The target is a bacterial acylphosphatase.

Target sequence: MSAAEVRLTAWVHGRVQGVGFRWWTRCRALELGLTGYAANQADGRVLVVAQGSRESGEQLLRLLQGGATPGRVDKVVADWSEASQRIAGFSER

Starting minibinder sequence: SELEERIEKQAKVVREKAKKYKKEGLTTSKGALKLFAEMKKDNGDDYEGVEAHMDYYMDIFDEEMQQ

Modelled complex:
Amino acid sequence: MSAAEVRLTAWVHGRVQGVGFRWWTRCRALELGLTGYAANQADGRVLVVAQGSRESGEQLLRLLQGGATPGRVDKVVADWSEASQRIAGFSER
Amino acid sequence: SELEERIEKQAKVVREKAKKYKKEGLTTSKGALKLFAEMKKDNGDDYEGVEAHMDYYMDIFDEEMQQ
């Protein structure tokens, strides 16, 4: 990391698996210049990890909660930390 | 069955949209966002049923965009 970046860790609750939510999230993240991934969890949540500028991470978090996602987002539990490891690209898992 | 026929009919639409967007020069991410918007618009009240299979459609879309 040539500059300090932030890491957004967002646990997304709702009807968010199977409905294109990970693909939608990836597309928004790529257009914001974020790296990371979106991963289905066994309990029905989606985990979103995004690294980049604070501004881009905050915008992604707003988009996840803004009502425009596939499916239905009921709640997002978010945590912020410093990005200490480089992630290449943005993938769905 | 009738459900399987509807899903495959929609999959064909998704492939044709991917071919069109690729000719328009859209990246995969811009094309995918346009696809989400068009599928919501095109399917109206039936969108919820289409959305239930969206991961399958997005896999098809991505595959076609990369060819």

All structures and binding effects described here come from computation rather than measurement.

When introduced into the starting binder, A52I is predicted to improve binding greatly. The original alanine, in the binder's third helix, only grazes target G18, and isoleucine extends this light contact to target V19. Elsewhere, binder S29 gains a hydrogen bond to target E31, while binder E51 stops packing against target P70. The larger hydrophobic side chain may settle the helix against the target loop, although such small changes do not fully explain the gain. This mutant becomes the parent, the design on which further mutations are made and against which they are judged.

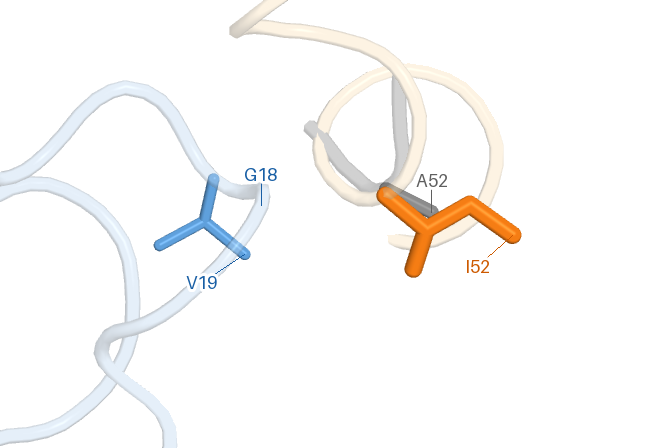
Binder mutation A52I is shown with the old side chain in gray, the new one in orange and target G18 and V19 in blue. Throughout, dashed lines are the polar contacts of just the one model drawn; the description keeps to bonds found in a majority of the models.

The predicted outcome of H53Y is essentially no change in engagement of the target. Histidine and tyrosine at this third-helix position both merely brush target G18, so exchanging one ring for another seems to offer little. The parent is kept.

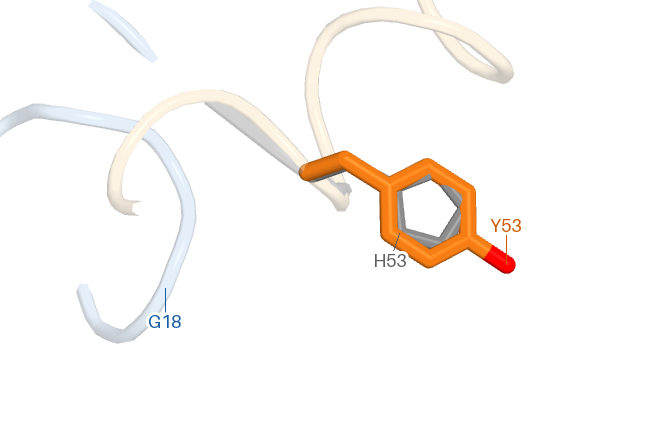
H53Y is shown beside target G18.

The K30D mutant is predicted to bind far less tightly than the parent. K30, in the binder's second helix, lies against target E31 and forms a salt bridge with it. Aspartate loses both interactions and brings two negative charges together, probably turning attraction into repulsion. K30 is retained.

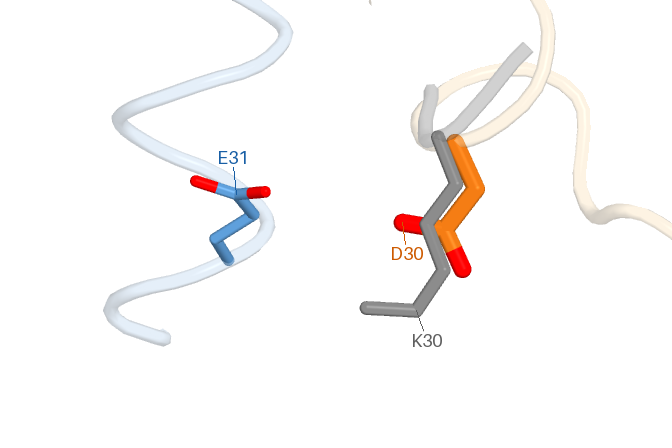
K30D is shown beside target E31.

In the model, binding falls steeply after F36I. The phenylalanine ring projects from the second helix to meet target G20, W23, W24 and P70, whereas isoleucine keeps only W24. Target E31 also loses its hydrogen bond with binder S29 and its packing with binder K30. A smaller, branched side chain apparently cannot cover the surface that the ring spans, and the mutation is dropped.

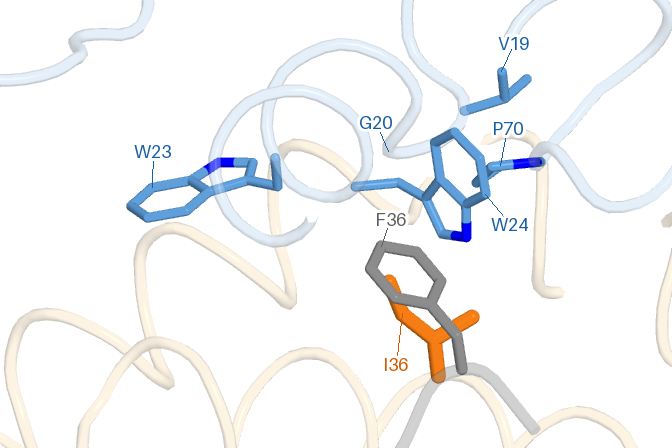
F36I is shown with target V19, G20, W23, W24 and P70.

At the same position, F36K is predicted to impair binding severely. The mutant cannot be placed reliably on the target, so its contacts are unknown. A flexible, charged lysine is presumably a poor substitute for an aromatic ring among the target's tryptophans and proline. F36 stays.

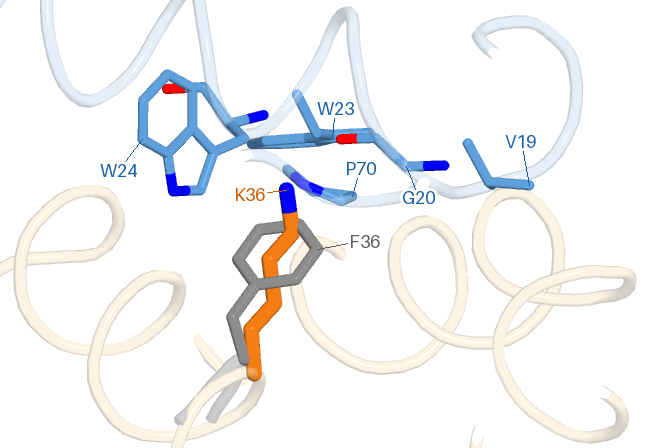
F36K is overlaid on the parent's pose, with target V19, G20, W23, W24 and P70.

The computed result of A32K is a large loss of binding. The parent's alanine, in the second helix, lightly touches target C27, but with lysine no dependable binding arrangement emerges. One possible reason is the cost of bringing a charge against a mostly nonpolar part of the target helix. The parent is unchanged.

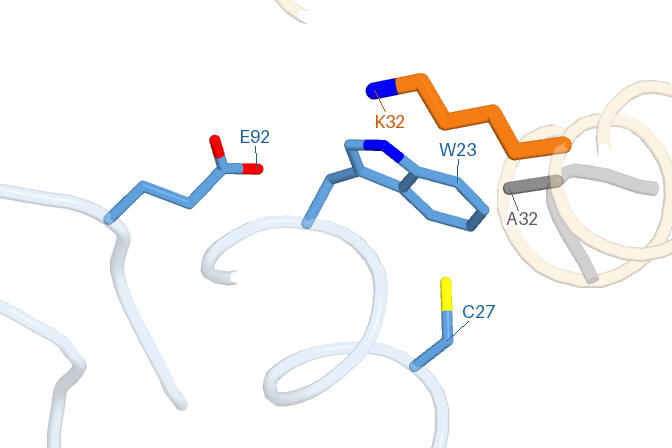
A32K is shown with target W23, C27 and E92.

The complex with the T28I mutant is predicted to be tighter than that with the parent. Threonine at this second-helix position hardly reaches target W23, while isoleucine packs against it. The neighboring binder residue S29 also gains packing with target L30 and E31. Isoleucine keeps the branched shape of threonine but replaces its hydroxyl with hydrocarbon, which likely suits the indole ring better. The new parent carries A52I and T28I.

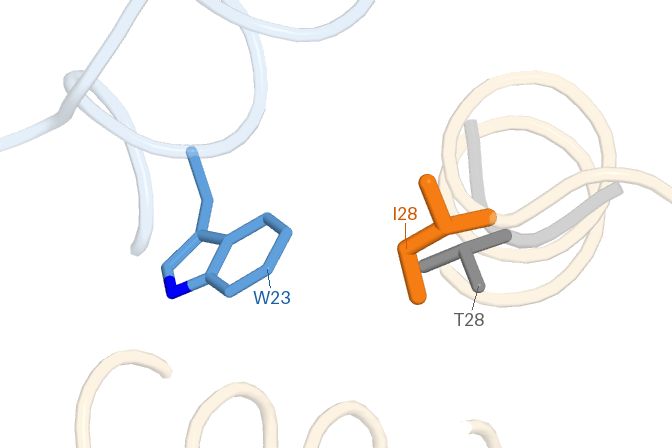
T28I is shown beside target W23.

Relative to this parent, modelled binding drops sharply after D62Y. Both aspartate and tyrosine rest against target W23 from the third helix, but in the mutant binder I28 loses its packing with W23, and binder S29 its packing with target L30. The bulky ring may disturb the fit of the second helix without adding a contact of its own. D62 is kept.

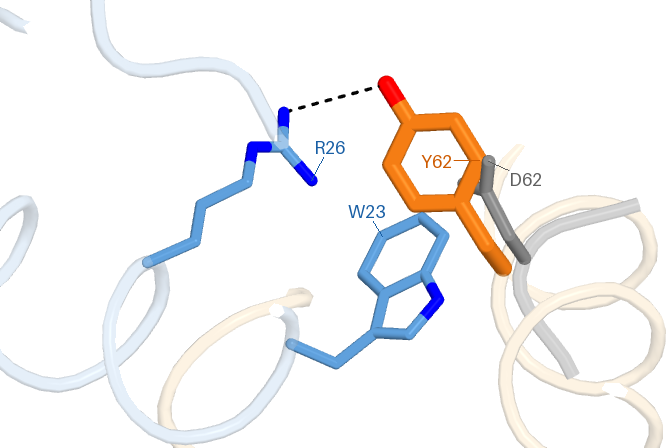
D62Y is shown with target W23 and R26.

Introducing M58L has no appreciable effect on predicted binding. Leucine preserves the contact that methionine makes from the third helix to target W23. Binder A32 gains packing with that tryptophan as binder F36 loses it, which suggests that the hydrophobic cluster rearranges with little net change. The parent keeps M58.

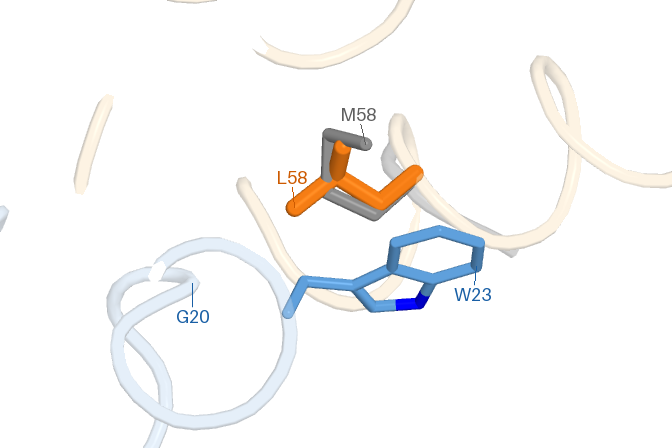
M58L is shown with target G20 and W23.

For E51D, the predicted outcome is much weaker engagement of the target. Binder E51, in the third helix, forms a salt bridge with target R15, packs against V19 and hydrogen bonds to the backbone of G71. Aspartate, shorter by one methylene, keeps the R15 and V19 contacts but loses the hydrogen bond. Elsewhere, binder S29 loses its packing with target L30, binder L33 gains packing with target W24, and binder D59 is no longer near the like charge of target E92. Reach appears to matter here even when charge is conserved, and E51 stays.

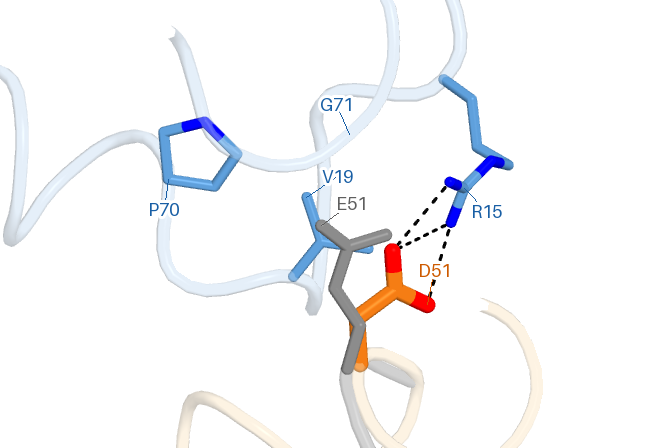
E51D is shown with target R15, V19, P70 and G71.

The H53R mutant is expected to bind far more weakly than the parent. Histidine makes only a glancing contact with target G18, yet arginine leaves the binder without a well-defined position on the target. The contacts do not explain this. Since tyrosine is tolerated, the added positive charge may be responsible. The mutation is discarded.

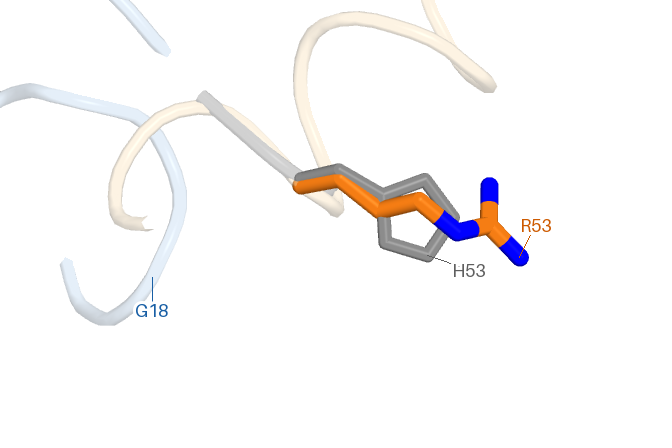
H53R is overlaid on the parent's pose, beside target G18.

According to the model, binding rises after A32M. Where alanine only skims target C27, methionine packs against both C27 and W23. Binder I28 gives up its packing with W23, and binder D59 no longer lies close to the negative charge of target E92. The contrast with lysine suggests that this site has room for a long side chain, provided it is nonpolar. A32M joins A52I and T28I in the parent.

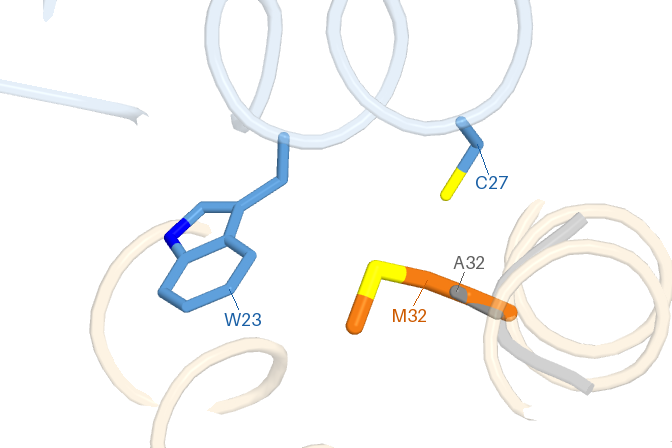
A32M is shown with target W23 and C27.

Placed in this parent, D59N is predicted to impair binding. Aspartate and asparagine at this third-helix position both make only marginal contact with target W23, so the local contacts offer no explanation. The effect may be indirect, because binder S29 loses its hydrogen bond to target E31 and binder F36 loses its packing with W23. D59 is retained.

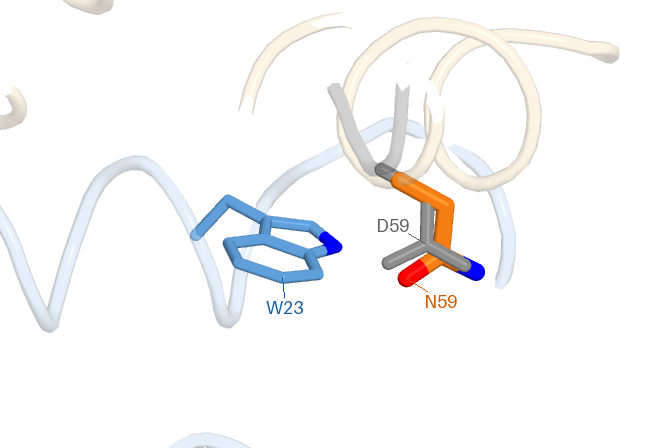
D59N is shown beside target W23.

The computed consequence of E51K is a large loss of binding. The parent's glutamate engages target R15, V19 and G71, whereas the lysine mutant yields no trustworthy complex. Reversing the charge would replace the salt bridge to R15 with repulsion, a likely cause of the loss. The parent stands.

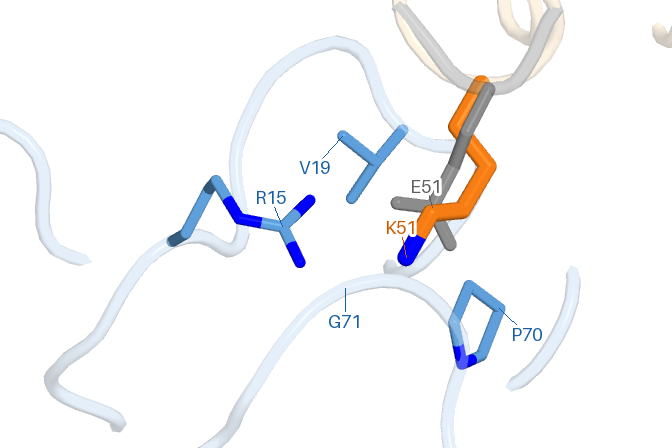
E51K is overlaid on the parent's pose, with target R15, V19, P70 and G71.

The K30F mutant is predicted to hold the target much less tightly than the parent does. Its placement is too uncertain to assign contacts, but phenylalanine cannot reproduce the lysine's salt bridge to target E31. Together with K30D, this points to a need for positive charge at this position, and K30 is kept.

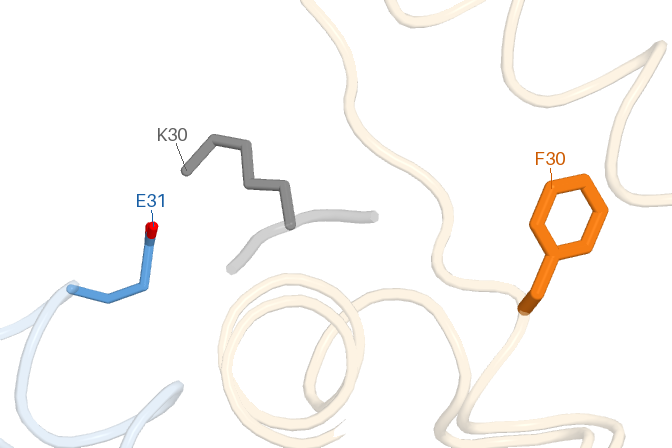
K30F is overlaid on the parent's pose, beside target E31.

Modelled binding declines steeply after L33A. Leucine, in the second helix, lies against target C27 and R28, and with alanine no clear binding mode is found. Cutting the side chain back to a methyl group probably removes packing that holds the binder and target helices together. L33 stays.

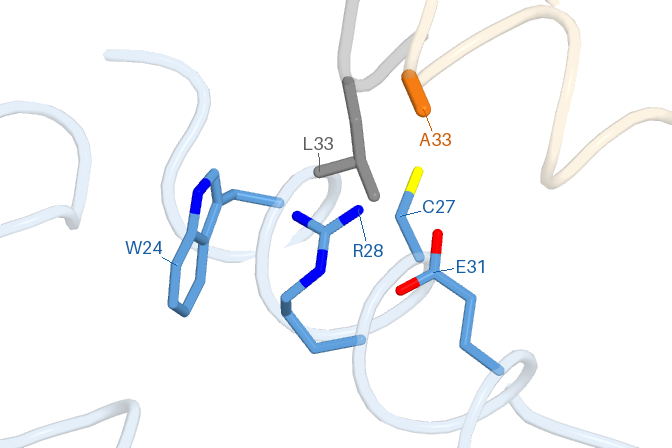
L33A is shown with target W24, C27, R28 and E31.

When made in the parent, D55K is predicted to weaken binding greatly. Binder D55, in the third helix, packs against target G18 and shares a backbone-to-backbone hydrogen bond with it. It also hydrogen bonds to the backbone of target G20 and forms a salt bridge with target R22. The mutant cannot be positioned with confidence, plausibly because lysine both fits the loop poorly and repels R22. The mutation is not kept.

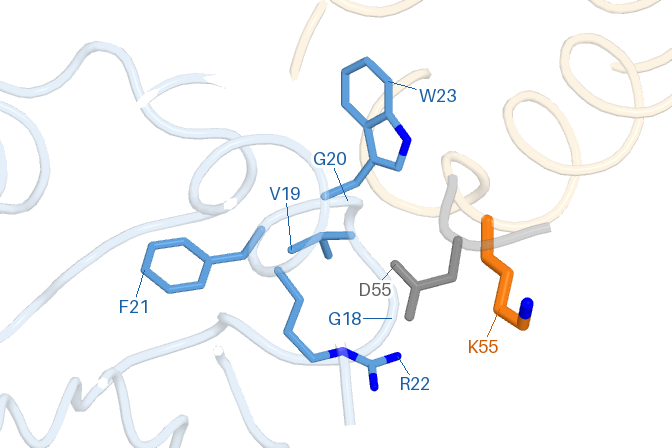
D55K is shown with target residues G18 through W23.

The best design overall combines T28I, A32M and A52I. Its interface is modelled with confidence, and it is predicted to bind far better than the starting binder.

Final sequence: SELEERIEKQAKVVREKAKKYKKEGLTISKGMLKLFAEMKKDNGDDYEGVEIHMDYYMDIFDEEMQQ

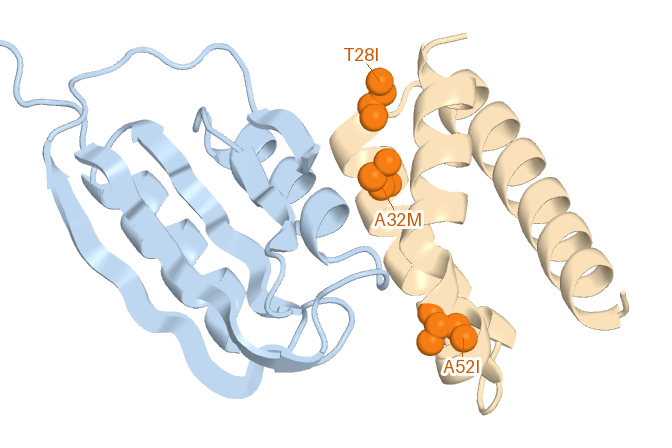
The whole final complex is shown with the target in pale blue, the binder in pale orange and the side chains changed by T28I, A32M and A52I as orange spheres.

The predictions favor a binder that covers the target helix around W23, W24 and C27 with nonpolar side chains. On the binder, this means an aromatic ring at position 36, leucine at 33, methionine at 32 and either methionine or leucine at 58. Binder M54 packs against target V19 and G20, though its contribution is untested. Isoleucine is favored over the starting residues at binder positions 28 and 52, even though neither is a main contact in the final complex.

Around this patch, the predictions favor complementary charges: binder K30 for target E31, binder E51 for target R15 and binder D55 for target R22. Both acidic residues also hydrogen bond to the target backbone, and position 51 appears to need the full length of glutamate. Binder S29 adds a hydrogen bond to target E31, and aspartate is preferred to asparagine at binder position 59. The changes to avoid in the binder are removing or reversing the paired charges, shrinking L33 or F36, placing a positive charge at 32, 36 or 53, and introducing a bulky ring at 62.